# A minibinder on the helices of a plasmid mobilization protein

The surface this binder covers is made of two helices and the loop between them, with nonpolar side chains running among charged ones. It belongs to a plasmid mobilization protein from Lacrimispora, and the sequence may represent just one domain. None of these binders has been made or tested, so every structure and binding effect here is a prediction.

Target: MQIQPISVRLTEDELLRLDFEAKKANLSRSEYIRKNLFNNAVQIVYMGEEFYQSLRAIDWAIKEVERNTPKVDCSKIREEVVKACQLFNY

Starting binder: DDDDEDDDDDDDEDRLLRFILMFIEAQLAKLFEFVVERDFNPREVRLFFRIIRLFFELIRQTGDPSASRRLRRRFRQSDSSFLRRFRRFFRRQ

The 93-residue binder lays its helix 1 along the target from about E50 to N68, and its helix 2 against the target's loop and the helix beyond. Each variant is built on the running best, initially the starting binder. Substituted residues are always the binder's, and the residues they touch are the target's.

## The face of helix 1

The first variant is I20→V + I24→V. I20 rests on the target's A61, E64 and V65, and I24 on A61. Given this pair, the binder is expected to fall short of the running best. V20 loses E64 and V24 only grazes I58 and A61, so valine is probably too short at one or both positions.

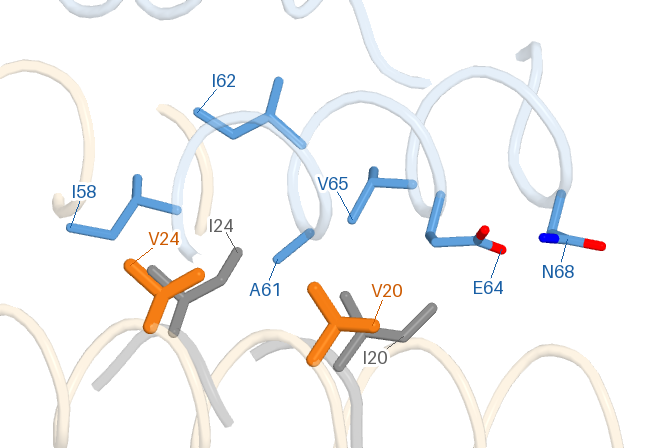
I20→V and I24→V near target A61, E64 and V65, with old side chains gray, new ones orange and target residues blue. In every panel, a dashed line is a polar contact in that particular model; the text counts only contacts that most of the models share.

I20→L + F34→Y revisits position 20 and alters a ring lying on the target's E50 and F51. It leaves the predicted hold tighter and becomes the running best. L20 keeps the old contacts and adds W60, while Y34 retains F51. Leucine branches farther from the backbone, which may suit this patch, though either substitution could be responsible.

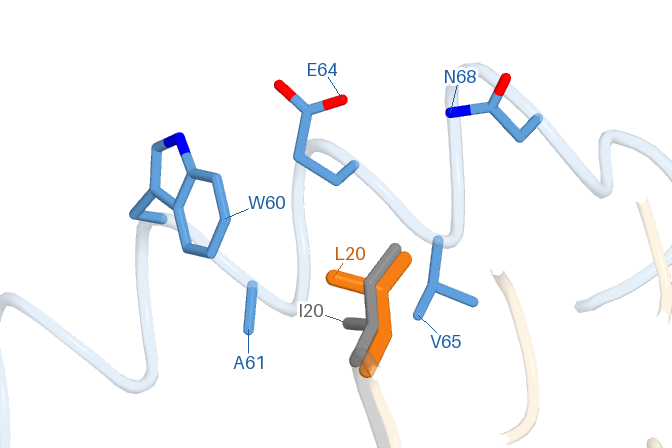
I20→L beside target W60, A61, E64 and V65.

Next comes Q27→N + E37→R. Q27 hydrogen-bonds to the target's S54 and touches A57 and I58, while E37 has no steady partner. Introduced into this binder, the pair is predicted to be roughly neutral and is not kept. N27 loses the hydrogen bond, while R37 touches M47 and forms a salt bridge with E50. A loss and a gain may cancel.

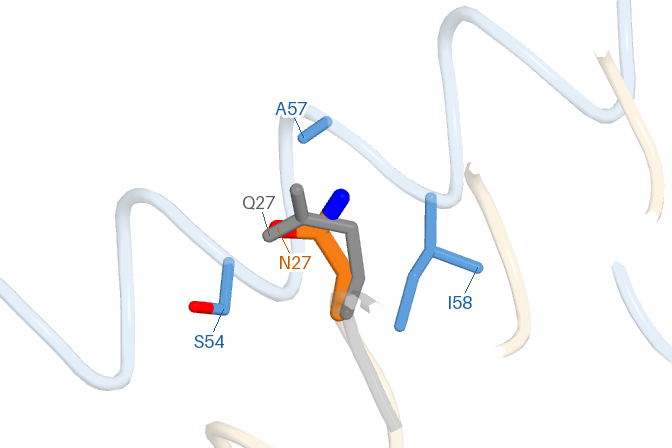
Q27→N beside target S54, A57 and I58.

## Nonpolar positions on both helices

L17→R + L54→V replaces one leucine that touches the target's V65 and another that spans K76, I77 and E80. The modelled pair hurts binding badly, and no reliable complex emerges. A charge beside nonpolar V65 could be costly, as could valine's modest liking for helices.

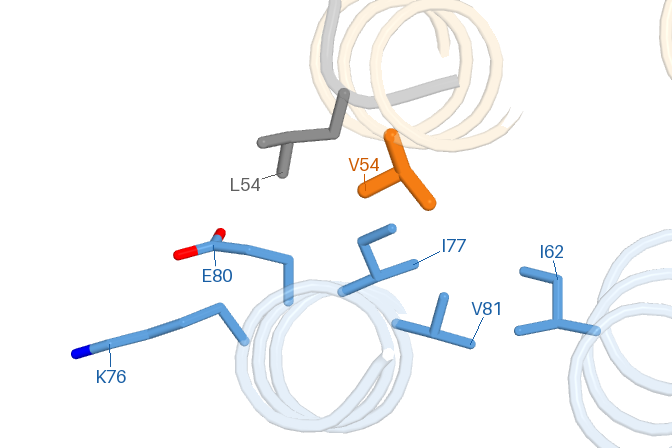
L54→V near target K76, I77 and E80.

In E13→P + F55→S, the glutamate only brushes the target's N68, and the phenylalanine sits on I77. The expected effect on affinity is strongly detrimental, with no trustworthy pose. Proline can disrupt a helix and serine offers I77 little nonpolar cover, so either is a plausible cause.

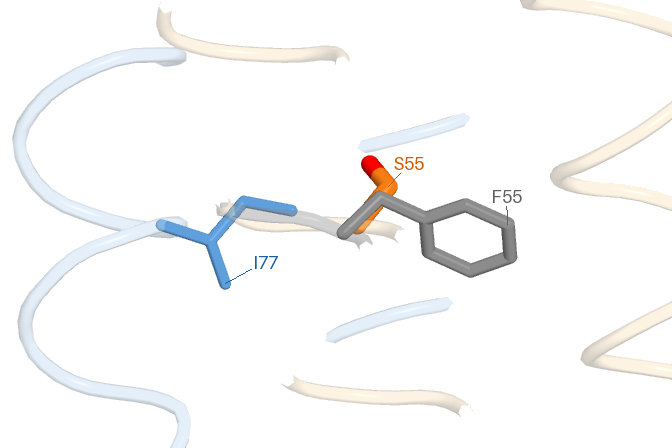
F55→S beside target I77.

L31→Y + L54→W enlarges two leucines, the first against the target's F51, S54 and L55, the second against K76, I77 and E80. With these rings, the binder is predicted to hold far less firmly. Its placement is uncertain, but crowding at either site would be a reasonable explanation.

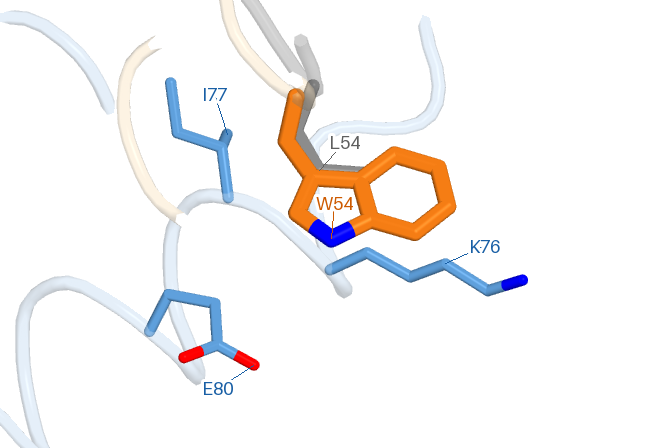
L54→W beside target K76, I77 and E80.

## Along the length of the interface

E13→Q + Y34→F removes a charge near the target's N68 and a hydroxyl from the ring on F51. The variant is expected to roughly equal the running best, which stays. Q13 still only grazes N68, and F34 touches E50 and F51. Neither the charge nor the hydroxyl seems important in this setting.

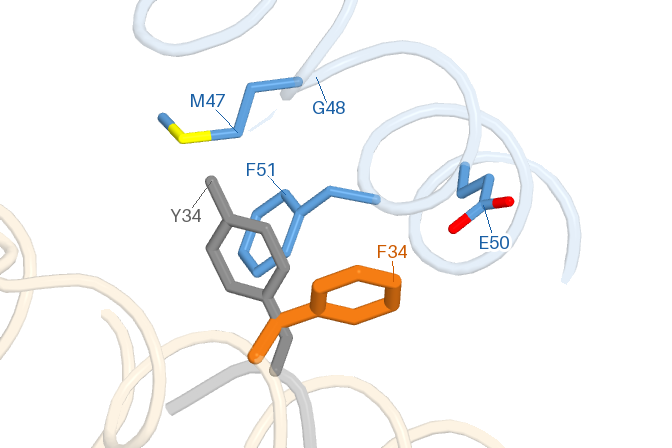
Y34→F near target M47, G48, E50 and F51.

Q27→F + E44→W replaces the hydrogen-bond partner of the target's S54 and a glutamate touching F88. It leaves the predicted hold much looser, without a dependable pose. Phenylalanine cannot make that bond, but asparagine lost it too at little apparent cost, so bulk at either position is the likelier problem.

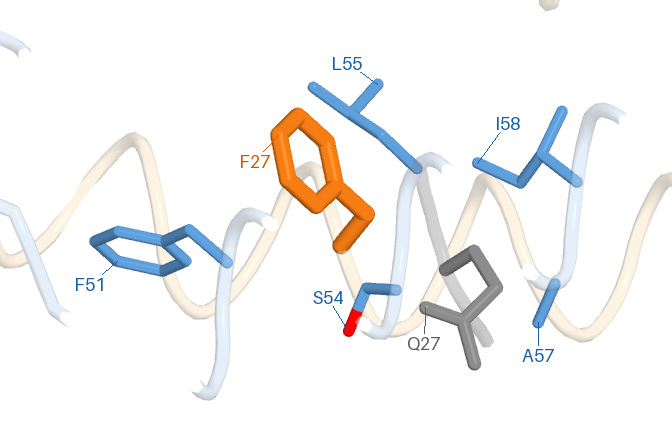
Q27→F among target F51, S54, A57 and I58.

Y34→M + R50→K changes the ring on the target's F51 and an arginine salt-bridged to E80. The pair is computed to be about neutral and is set aside. M34 lies on E50 and F51, and K50 keeps the bridge. Apparently a flexible nonpolar chain can stand in for the ring, and either positive residue can serve E80.

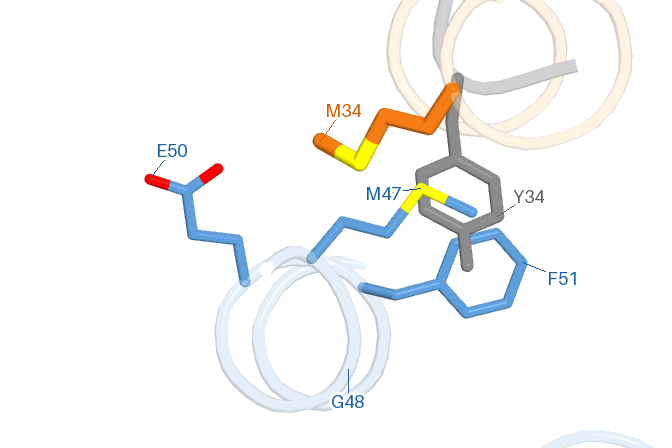
Y34→M near target M47, E50 and F51.

E13→D + L58→K shortens the residue near the target's N68 and puts a charge where leucine meets V72 and C74. In the prediction it hurts binding severely, and the binder has no clear placement. Lysine seems poorly matched to these nonpolar loop residues, although aspartate could also weaken helix 1.

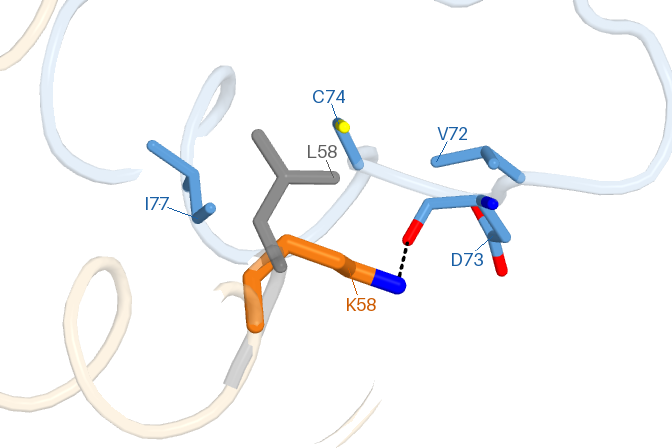
L58→K near target V72, C74 and I77.

L17→R + E44→N alters the contacts with the target's V65 and F88. The expected effect on affinity is very detrimental. R17 touches T69 instead of V65, while N44 stays on F88. Both variants carrying R17 fare badly, which suggests V65 needs a nonpolar partner, though arginine is never tried alone.

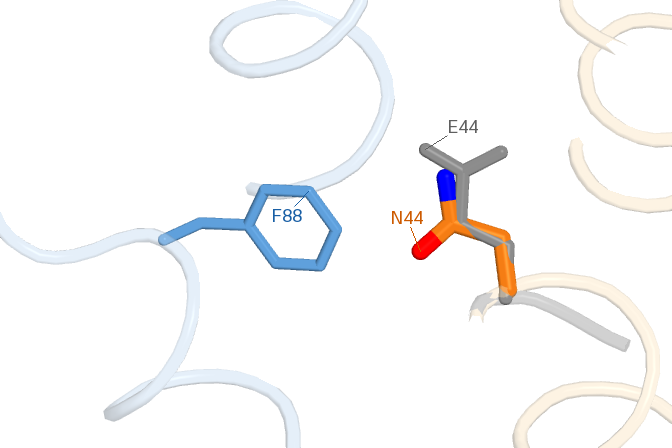
E44→N beside target F88.

E13→R + Q61→V reverses the charge near the target's N68 and replaces a glutamine that touches V72 and D73 and hydrogen-bonds to the D73 backbone. With this pair, the modelled binder holds far less firmly and has no convincing pose. Valine's side chain cannot make that bond, which may matter, but the charge reversal could contribute.

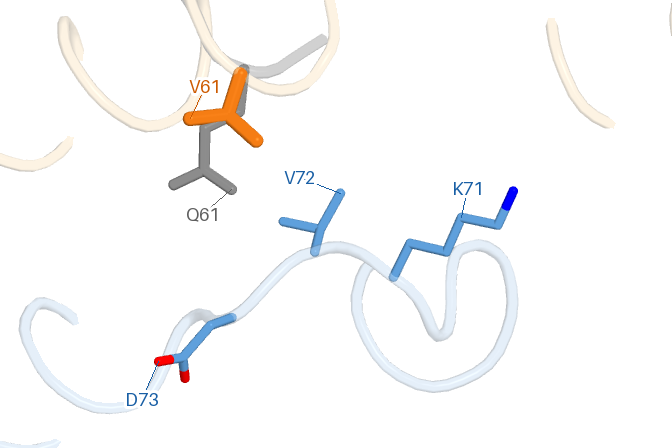
Q61→V beside target K71, V72 and D73.

## Around the target's loop

L54→A + T62→V trims the leucine on the target's K76, I77 and E80, and swaps a threonine that scarcely reaches V72. The variant is expected to surpass the running best, and takes its place. A54 keeps K76 and I77, and V62 settles on V72. Elsewhere, binder Y34 gains a hydrogen bond to the G48 backbone, and binder L58 loses V72. Small, helix-friendly alanine may seat the helix well while valine gives V72 a nonpolar neighbor, but their effects cannot be separated.

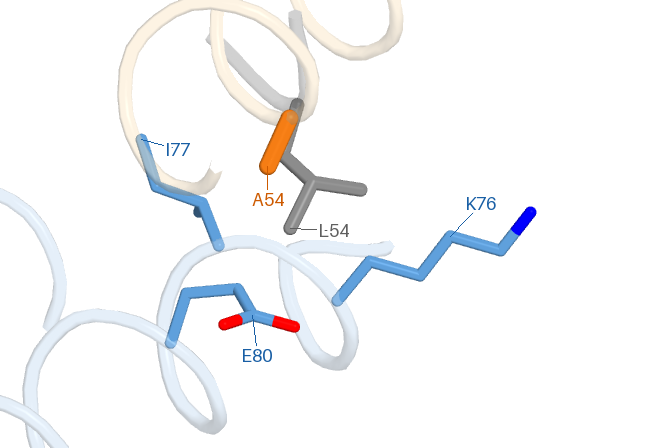
L54→A beside target K76, I77 and E80.

Y34→F + L58→N alters a tyrosine that now touches the target's M47, G48 and F51, and a leucine resting on C74. It leaves the predicted hold far looser, with no reliable pose. Y34→F was tolerated earlier, so suspicion falls on a polar residue at 58, though the tyrosine now also has a hydrogen bond to lose.

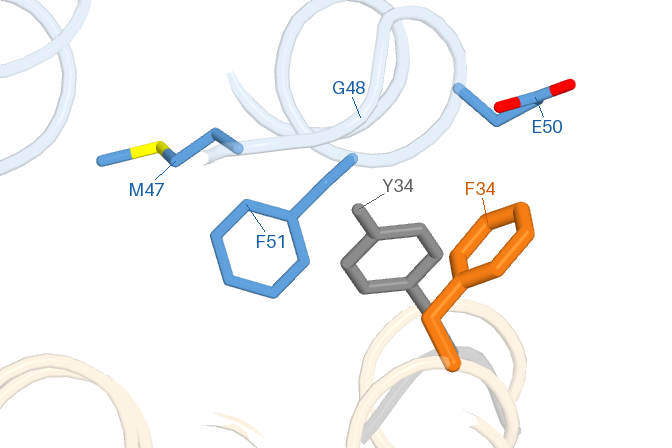
Y34→F near target M47, G48 and F51, with the variant overlaid on the earlier design's pose.

## The edges of the interface

E37→R + F48→L changes two residues with no steady target contact. In this binder, the pair is a predicted improvement and becomes the running best. R37 again touches M47 and bridges to E50, L48 makes no lasting contact, and binder Y34 loses its hydrogen bond. Turning a negative charge positive near E50 plausibly helps, and would fit the earlier tie if Q27→N carried a cost. An indirect effect of L48 remains possible.

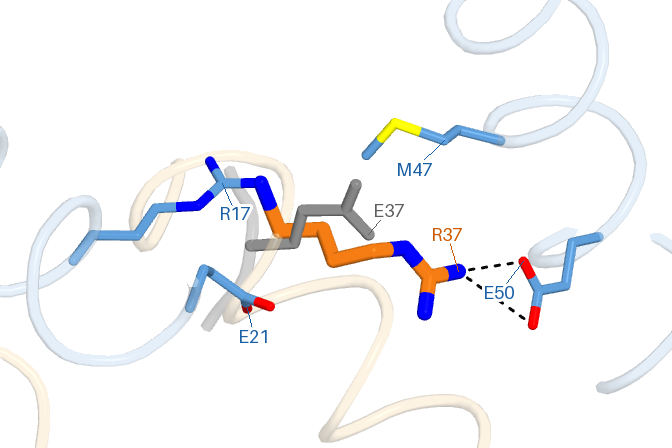
E37→R near target M47 and E50, with the old binder overlaid on the new pose.

E57→A + Q61→N removes a salt bridge to the target's K76 and shortens the glutamine bonded to the D73 backbone. The pair is predicted to hurt binding and is dropped. Neither new residue holds a steady contact, so the loss of one or both polar links is the likely cause.

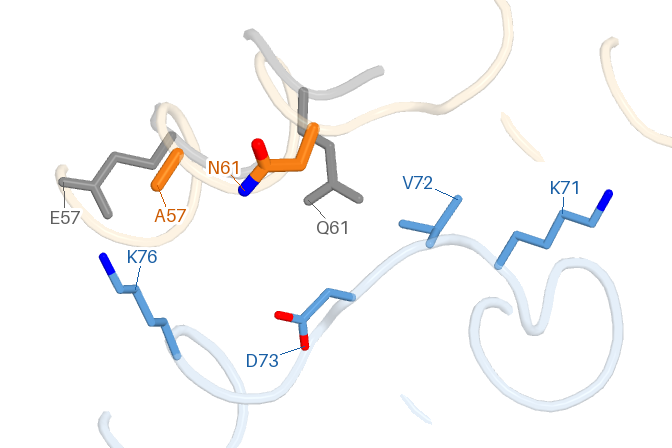
E57→A and Q61→N near target V72, D73 and K76.

D9→E + K30→A changes an aspartate with no steady partner and a lysine that just brushes the target's S54. The expected effect on affinity is detrimental, so the running best stands. E9 still has no partner and A30 still grazes S54; the contacts do not explain this result.

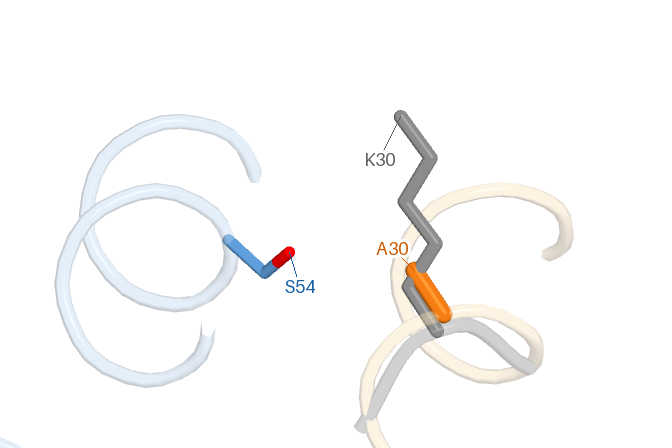
K30→A beside target S54.

## What this surface wants

The best design overall carries I20→L + F34→Y + E37→R + F48→L + L54→A + T62→V. It is predicted to bind far better than the starting binder, with a confidently modelled interface.

Final binder: DDDDEDDDDDDDEDRLLRFLLMFIEAQLAKLFEYVVRRDFNPREVRLLFRIIRAFFELIRQVGDPSASRRLRRRFRQSDSSFLRRFRRFFRRQ

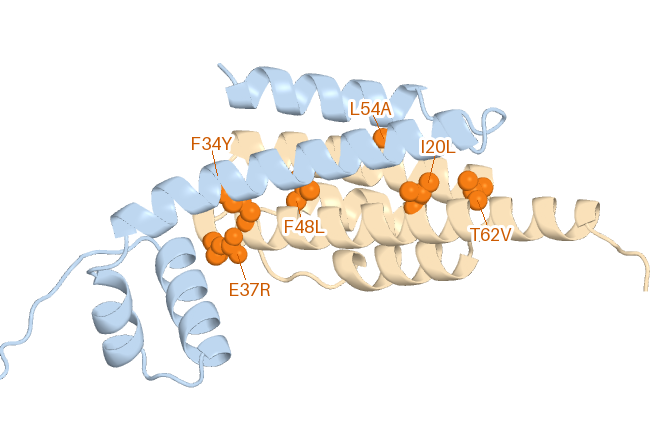
The final complex, with the target pale blue, the binder pale orange and side chains that differ from the start as orange spheres.

Because substitutions come in pairs, preferences at single positions are inferences. On helix 1, the predictions favor a nonpolar stripe of binder L17, L20, F23, I24, L28 and L31, covering the target from F51 to V65. Binder position 34 accepts tyrosine, methionine or, in some settings, phenylalanine against target F51. On helix 2, they favor binder I51 and F55 on target V81 and I77, a small residue at 54, and nonpolar residues at 58 and 62 against target C74 and V72.

The favored polar links run from binder R37 to target E50, E57 to K76, Q27 to S54, and Q61 to the D73 backbone. The predictions argue against charge at binder position 17, polar residues at 55 and 58, shorter side chains at 20, 24 and 61, and large rings at 27, 31, 44 and 54.